The binder covers a face of the target, a CENP-V/GFA domain-containing protein (possibly one domain of it), where β-strands carry exposed aromatic side chains and charged residues ring the edges. The effects described here were computed from interface scores on predicted structures; nothing was measured in the laboratory.

Target sequence: MRRLTHYVAPCGSGSWAAAAISSRRFIKGSPTRGNAGPETSETLTMQNQHQGSCLCGAVTYQVCGALKAVTHCHCHKCQKGHGAAFASYASTPRANLEIRDQRSALKVYESSPGVLRQFCCHCGSSLFWQDTQGEYRQWISIAIATLDTPFAAPRQQHYCVAMKADWYAITDQFDQVQ

Starting binder sequence: NPEMEATQAKHDELRKRMVARLKAAAARLVAQGAPPPTTEAELMNVETDNEEEDEEVYLLMFQLMKMREHENDQQQ

The two are predicted to dock like this:
């Protein structure tokens, strides 16, 4: 039995104490808290925990924090980087993201100065997008199609729609930003 | 360059909106007993519990990061 799976490392510990106050109550304990199927008391914490992986499983990650909004980015780099009509990202403070990559499969492509696109070199899955040189370098964007846990996007928008693929039509009602 | 100035003005407007929402979120957490953020870096990492106001921060953050990538591409 892996003891470490019962005590997930605290994500977001780099944020100030408000986050620490919110996150402490869900350190999983003994099986007697299995009757703690009080889904109501765990619901807040489960919304603040997410897990994902690349296609082959060599890279896994955990988010201890919120994924509160999704942006569907239609820029050409996102189309090419994902081989898709658009890429769907959720941004979160980098401190909330823990990456496990024991086989060093996660590789980096710098698509613009300071802008890193991280992917699995074994299976090709695109996982993370990050601007490391701007004033927002403490944040990272996660390709949400690589999430393994259930995820209901609270808010969604389309971005860079001026570059949208000609062969794809947006049919939802989310806001569109050019 | 007027186009670059207009882009910078839009960036600054969006950043001001995002910072204002982060400050409001921090004030709510302080009212609940959290210590106030003492640096801008701490403010940018505030994790909030108000879904509607927080959603705007998360959308704006991606948009602001993307605007910088777009500007860098135009320099090439």
């Amino acid at each position: 039995m892996r003891r470490l799976t019962h005590y997930v490392a605290p994500c977001g510990s780099g944020s100030w104490a408000a986050a620490a106050i919110s996150s402490r109550r869900f350190i999983k304990g003994s099986p007697t808290r299995g009757n703690a199927g009080p889904e109501t008391s765990e619901t807040l914490t489960m919304q603040n925990q997410h897990q994902g992986s690349c296609l082959c499983g060599a890279v896994t990650y955990q988010v201890c924090g919120a994924l509160k909004a999704v942006t569907h980015c239609h820029c050409h780099k996102c189309q090419k980087g994902h081989g898709a009509a658009f890429a769907s990202y959720a941004s979160t403070p980098r401190a909330n993201l823990e990456i496990r990559d024991q086989r060093s499969a996660l590789k980096v492509y710098e698509s613009s100065p300071g802008v890193l696109r991280q992917f699995c070199c074994h299976c090709g899955s695109s996982l993370f997008w990050q601007d490391t040189q701007g004033e927002y370098r403490q944040w990272i964007s996660i390709a949400i199609a690589t999430l393994d846990t259930p995820f209901a996007a609270p808010r969604q928008q389309h971005y860079c729609v001026a570059m949208k693929a000609d062969w794809y039509a947006i049919t939802d009602q989310f806001d569109q930003v050019q | 360059n007027p186009e670059m100035e207009a882009t910078q003005a839009k960036h600054d407007e969006l950043r001001k909106r995002m910072v204002a929402r982060l400050k409001a979120a921090a004030a709510r957490l302080v009212a609940q007993g959290a210590p106030p953020p003492t640096t801008e870096a701490e403010l940018m990492n505030v994790e909030t519990d108000n879904e509607e106001e927080d959603e705007e921060v998360y959308l704006l953050m991606f948009q602001l990061m993307k605007m910088r990538e777009h500007e860098n591409d135009q320099q090439q």

On the target, Y89, W129, W139 and Y159 supply much of the aromatic surface, with Y136 on a neighboring loop. Positive charge comes from K68, K77, R117 and R155, and negative charge from D131 and E135. The binder is a three-helix minibinder. Its helix 3 lay along the strands: F62 sat among T71, C73, Y89 and S141, M61 and M65 met Y136 and W139, and E69 faced R117. Helix 1 reached the E135–Y136 loop, while helix 2 and the loop after it ran past W139 and K68. Each variant below was compared with the running best at that point.

## Variant 1: E47H

E47 sat in the loop before helix 3, making only light contact with the target's G65, A66 and N96. The mutation swapped its acid for a histidine ring. The calculation called the change neutral, so the starting design remained the running best. H47 packed against P93, but the pose shifted and two contacts elsewhere were lost, E55 with P154 and R68 with the backbone of P113. The new contact may simply have been offset by those losses.

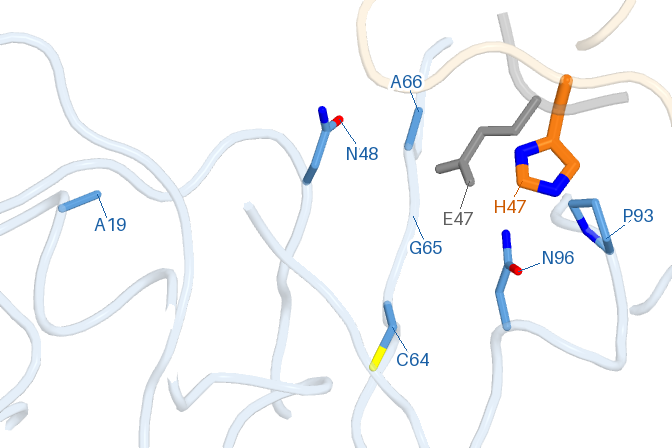
Close-up of E47H, with the old side chain in gray, the new one in orange and target residues, including G65, A66, P93 and N96, in blue. Only one of the repeated predictions is pictured each time, with dashes for its possible hydrogen bonds; the description keeps to bonds found in a majority of the models.

## Variant 2: Q63I

Q63, on helix 3, rested against the target's Y159. Isoleucine replaced its polar amide with a branched hydrocarbon. Predicted affinity was essentially unchanged, and the running best stayed as it was. I63 kept Y159 and added V177, while R68 lost its packing against Q133 and G134. A greasy side chain seems to be tolerated beside Y159, without a predicted gain.

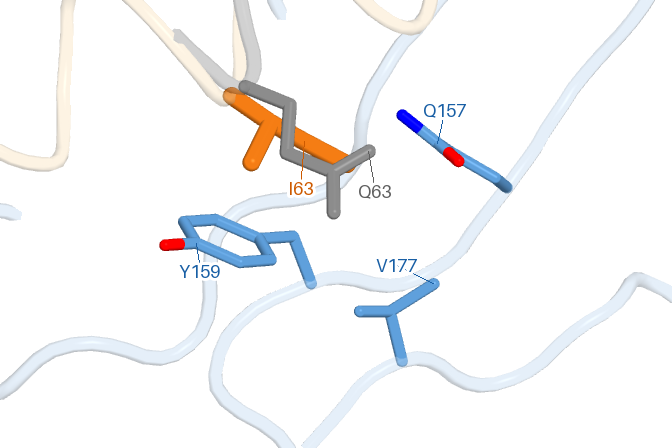
Close-up of Q63I beside target residues Q157, Y159 and V177.

## Variant 3: F62I

F62 pointed from the middle of helix 3 into the target's T71, C73, Y89 and S141. The mutation replaced its flat ring with a smaller, branched side chain. This variant was predicted to bind more weakly and was not carried forward. I62 still met T71 and Y89 but no longer packed against C73 or S141. The likely reason is that isoleucine, though hydrophobic, is too small to cover the same surface.

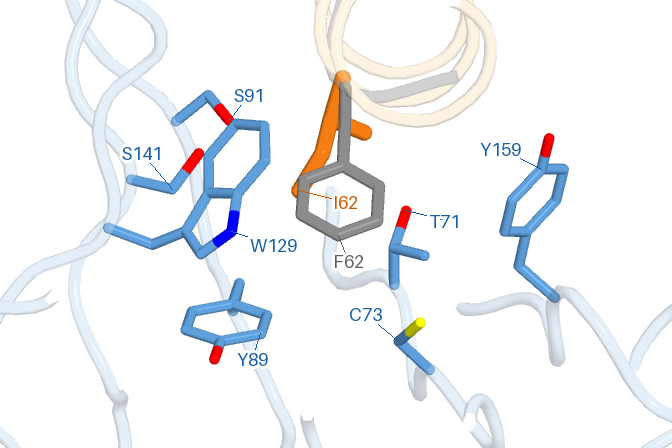
Close-up of F62I among target residues T71, C73, Y89, W129 and S141.

## Variant 4: T48I

T48 lay in the loop before helix 3, where its backbone hydrogen-bonded to the target's K68. The mutation exchanged a small polar side chain for a larger hydrophobic one. The predicted effect was positive, and T48I became the running best. Yet I48 made no lasting contact with the target. The pose shifted: M44 now packed against Y136, while H11 lost its hydrogen bond to Y136, M44 its backbone bond to W139, and E55 its packing against P154. These contacts do not explain the improvement.

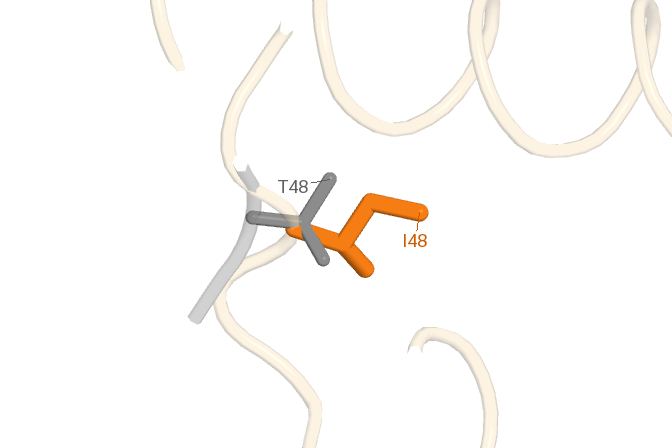
Close-up of T48I, with the old binder laid onto the new pose; no target residue is close enough to be drawn.

## Variant 5: F62W

In the new running best, F62 packed against the target's T71, C73, Y89 and W129. Tryptophan kept the aromatic character but enlarged the side chain. The calculation disfavored it, and F62 was retained. W62 held T71 and C73 and reached Y159, but gave up Y89 and W129; K66 also lost its packing against C73. The larger ring system probably could not occupy the phenylalanine's place without moving off its neighbors.

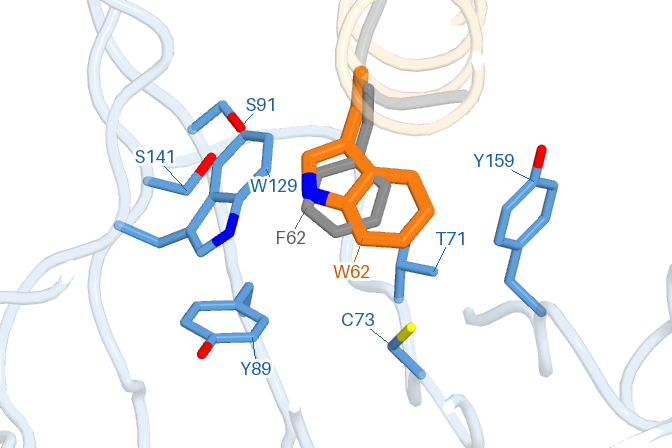
Close-up of F62W with target residues T71, C73, Y89, W129 and Y159.

## Variant 6: H70N

H70, on helix 3, packed against the target's C75 and K77. Asparagine is also polar, but smaller and without a ring. The variant was predicted to bind more weakly, so the running best was unchanged. N70 made only passing contact with C75, Y159 and C160, although M65 gained packing against W139. Loss of the histidine's contact surface is a plausible cause.

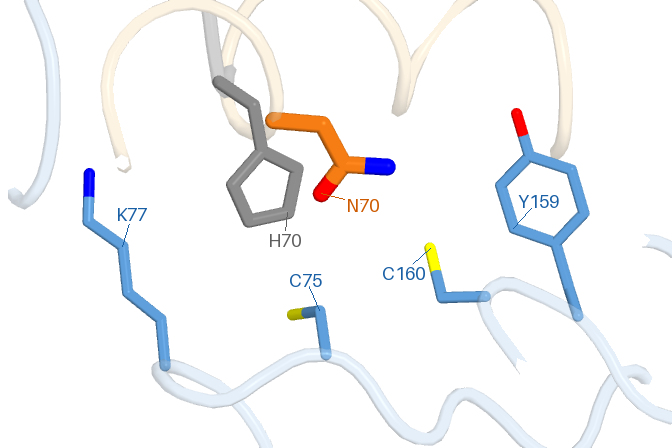
Close-up of H70N near target residues C75, K77, Y159 and C160.

## Variant 7: L59A

L59, near the start of helix 3, packed against the target's A69, R155 and Q157. Cutting it back to alanine removed most of the side chain. The predicted effect was neutral, and the running best kept L59. A59 only grazed A69 and Q157. The lost packing suggests a cost that the calculation did not show, so the contacts leave this result unexplained.

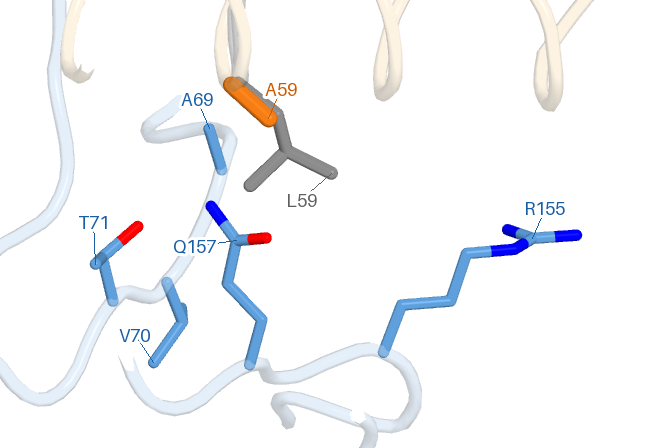
Close-up of L59A with target residues A69, V70, R155 and Q157.

## Variant 8: E69F

E69, toward the end of helix 3, formed a salt bridge with the target's R117, hydrogen-bonded to S111, S112 and W129, and packed against K77 and V115. The mutation put an uncharged aromatic ring there. It was strongly disfavored by the calculation and set aside. F69 held no stable contact with the target, while H11 regained a hydrogen bond to Y136. Phenylalanine cannot replace the acid's charge pairing or side-chain hydrogen bonding, which likely accounts for much of the loss.

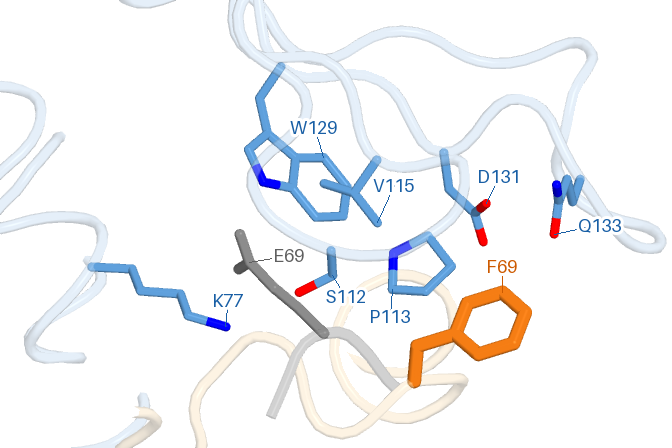
Close-up of E69F near target residues K77, S112, V115, W129 and D131.

## Variant 9: F62H

F62 was still packed against the target's T71, C73, Y89 and W129. Histidine offered a smaller, more polar ring. Predicted affinity was lower, and the phenylalanine stayed. H62 packed against T71 and Y89 and gained hydrogen bonds to S91 and S141, but lost C73 and W129. New contacts from E55 and M65 accompanied losses at M44 and K66. The added polar contacts apparently did not repay the lost hydrophobic packing.

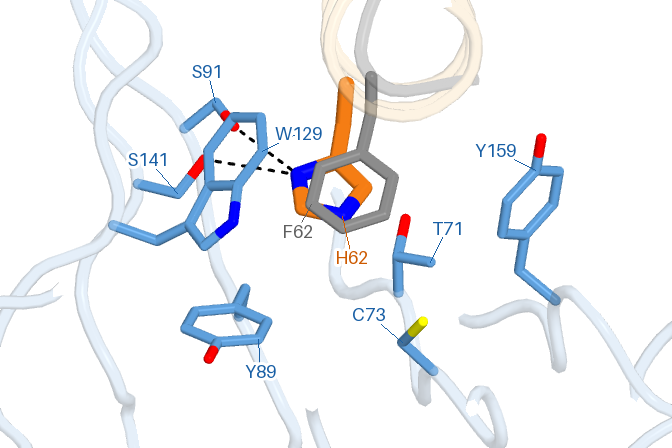
Close-up of F62H with target residues T71, C73, Y89, S91, W129 and S141.

## Variant 10: M61W

M61, on helix 3, packed against the target's Y136 and W139. The mutation replaced a flexible side chain with a bulky, rigid aromatic. It was predicted to be deleterious, and the running best did not change. W61 touched the same two residues, but M18 and M44 lost their packing against Y136, and E55 its packing against K68. The extra bulk may have disturbed the surroundings.

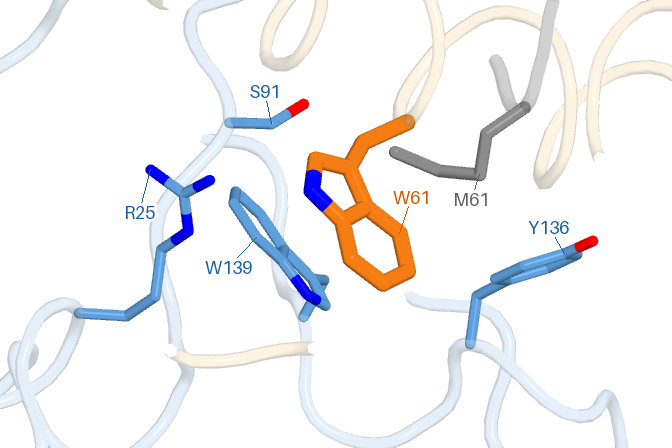
Close-up of M61W with target residues R25, S91, Y136 and W139.

## Variant 11: M67Y

M67, on helix 3, only brushed the target's Y159. Tyrosine brought a larger ring with a hydroxyl group. The calculation found no meaningful difference, so M67 remained. Y67 had no lasting target contact. Elsewhere, a salt bridge from E51 to K68 and a hydrogen bond from H11 to Y136 appeared, while M18 and M44 lost Y136. A neutral result fits a position with so little contact to lose.

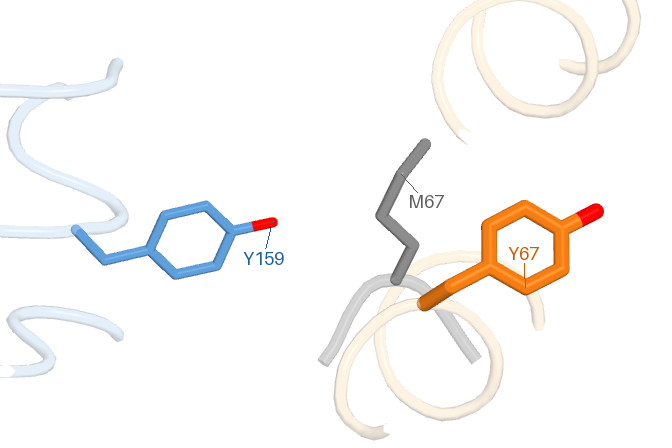
Close-up of M67Y beside target residue Y159.

## Variant 12: Q63S

By this point Q63 hydrogen-bonded to the target's Q157 and packed against Y159. Serine kept a polar group on a much shorter side chain. The variant was predicted to bind about as well as the running best, which was left unaltered. S63 preserved both contacts, while M65 gained W139 and M44 lost Y136. The retained contacts are consistent with the neutral prediction.

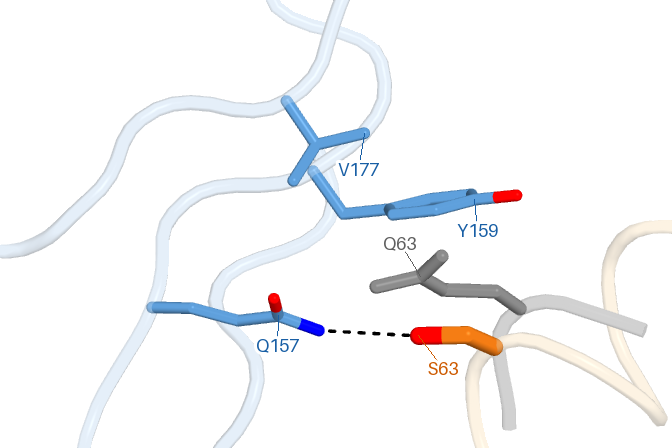
Close-up of Q63S with target residues Q157, Y159 and V177.

## Variant 13: E69R

E69 still paired with the target's R117, hydrogen-bonded around S111, S112 and W129, and packed against K77 and V115. Arginine reversed its charge. The predicted effect was strongly negative, and E69 was kept. The model could not place this complex reliably, so no new contacts can be interpreted. A positive side chain facing K77 and R117 would be expected to meet repulsion.

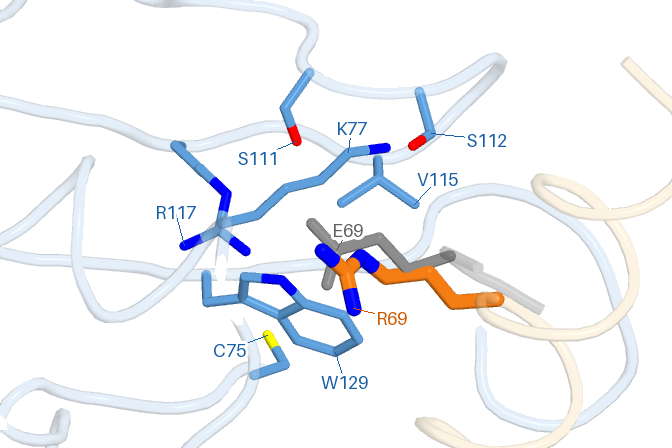
Close-up of E69R near target residues K77, S111, S112, V115, R117 and W129.

## Variant 14: M65Y

M65, on helix 3, packed against the target's W129, D131 and Y136. Tyrosine substituted a rigid ring for the flexible thioether chain. The variant was predicted to bind far more weakly and was dropped. Even so, Y65 kept W129 and Y136, added W139 and hydrogen-bonded to the backbone of Y136; only D131 was lost. The contacts do not account for so large a penalty, though a poor fit of the stiffer side chain is possible.

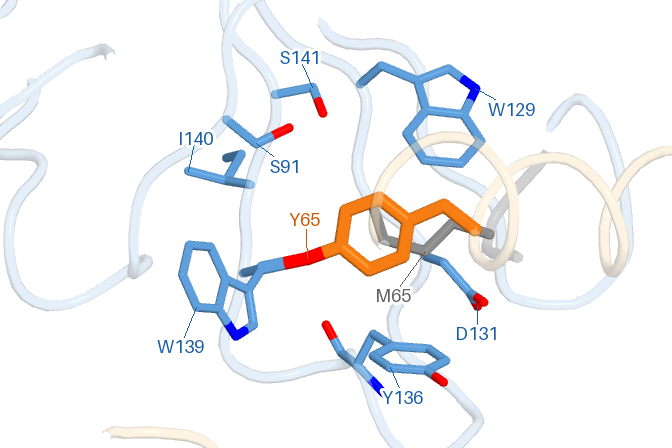
Close-up of M65Y with target residues W129, D131, Y136 and W139.

## Variant 15: R15L

R15, on helix 1, formed a salt bridge with the target's E135 and packed against it. Leucine removed the positive charge. The calculation disfavored the change, leaving R15 in place. L15 merely skimmed Y136, despite new packing by E55 on P154 and M65 on W139. Loss of the charge pairing with E135 is the likely reason.

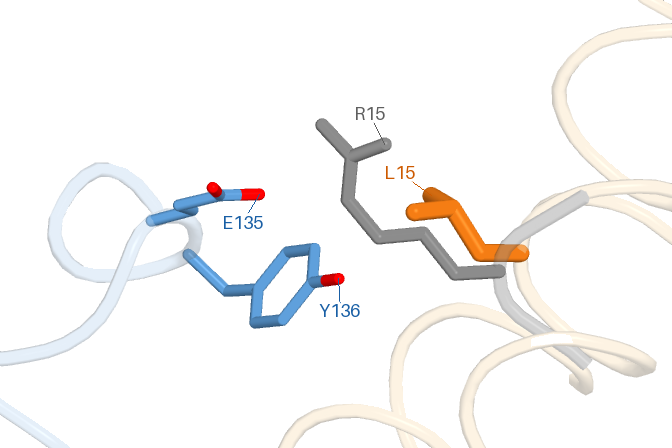
Close-up of R15L with target residues E135 and Y136.

## Variant 16: L22K

L22, farther along helix 1, had no lasting contact with the target. Lysine replaced its hydrophobic side chain with a charged one. This mutation was predicted to be beneficial, and L22K joined T48I in the running best. K22 did not contact the target either. The pose shifted: Q8 hydrogen-bonded to E135 and H11 engaged Y136, while R15 lost its packing against E135 and M18 lost Y136. E40 also moved away from the like charge of E135. Which of these changes mattered cannot be separated.

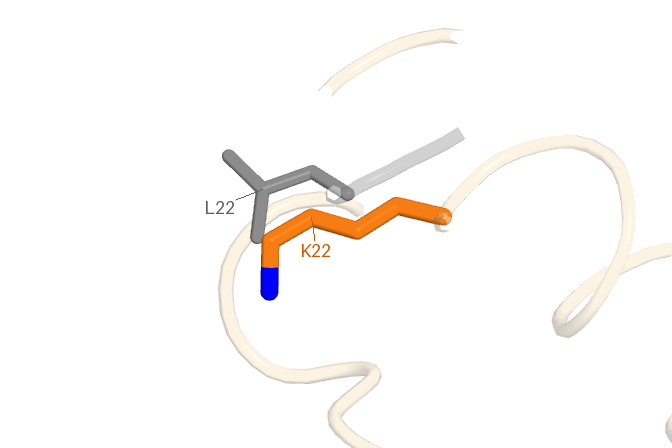
Close-up of L22K, with the old binder laid onto the new pose; no target residue is close enough to be drawn.

## Variant 17: D73E

D73, near the end of helix 3, made a salt bridge with the target's K77 and a hydrogen bond to S112. Glutamate kept the acid and lengthened the side chain slightly. The variant was predicted to bind more tightly and became the running best. E73 made the same two contacts. Elsewhere, E40 packed against W139, M44 against P93, and N45 hydrogen-bonded to the backbone of C64, while contacts from E52, Y58 and Q63 were lost. The longer acid may suit K77 better, but the wider rearrangement could also have contributed.

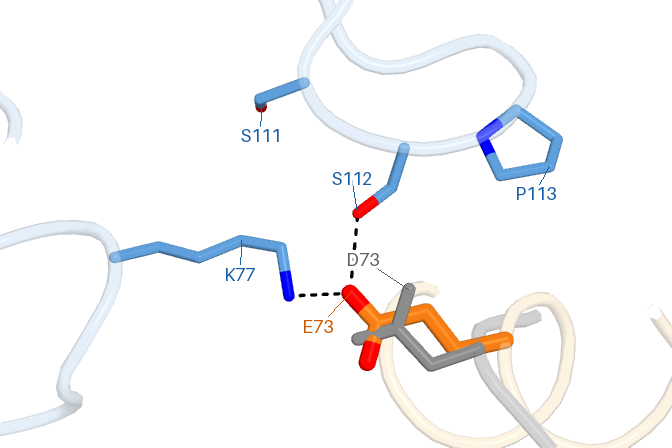
Close-up of D73E with target residues K77, S111, S112 and P113.

## The final design and what this target wants

The overall best was the last variant, carrying T48I, L22K and D73E. Its predicted affinity was far higher than that of the starting design, and its interface was modelled with confidence.

Final binder sequence: NPEMEATQAKHDELRKRMVARKKAAAARLVAQGAPPPTTEAELMNVEIDNEEEDEEVYLLMFQLMKMREHENEQQQ

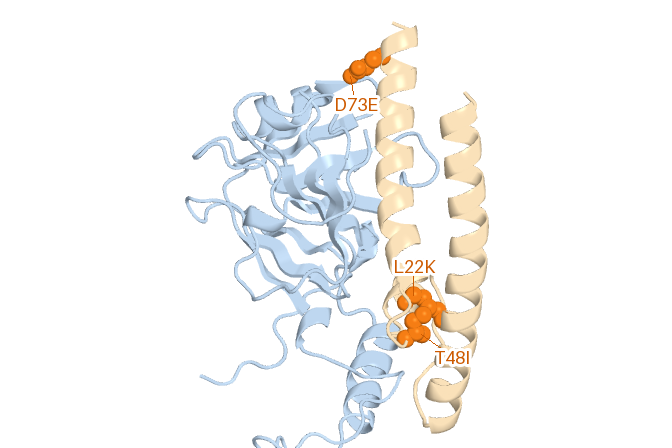
The whole final complex, with the target in pale blue, the binder in pale orange and the side chains that differ from the start as orange spheres.

The predictions favor a helix laid along the target's aromatic strands, with a phenylalanine at binder position 62 facing T71, C73, Y89 and W129. Isoleucine, tryptophan and histidine all fared worse there, so both size and hydrophobic character seem to matter. Methionines are favored at 61 and 65 near Y136; the bulkier aromatics tried there should be avoided.

Charge should complement the target. An acid is favored at 69, near K77 and R117, where both phenylalanine and arginine were strongly disfavored. Glutamate is preferred to aspartate at 73, opposite K77. Arginine at 15 suited the E135–Y136 loop better than leucine, and histidine at 70 was preferred to asparagine.

Positions 47, 59, 63 and 67 tolerated the substitutions tried, which makes them reasonable places to vary. Isoleucine at 48 and lysine at 22 were favored without touching the target, so their benefit should not be credited to any particular contact. Other contacts in the final model, such as those of E52 and E56 with R155, were never tested by mutation, and their importance remains open.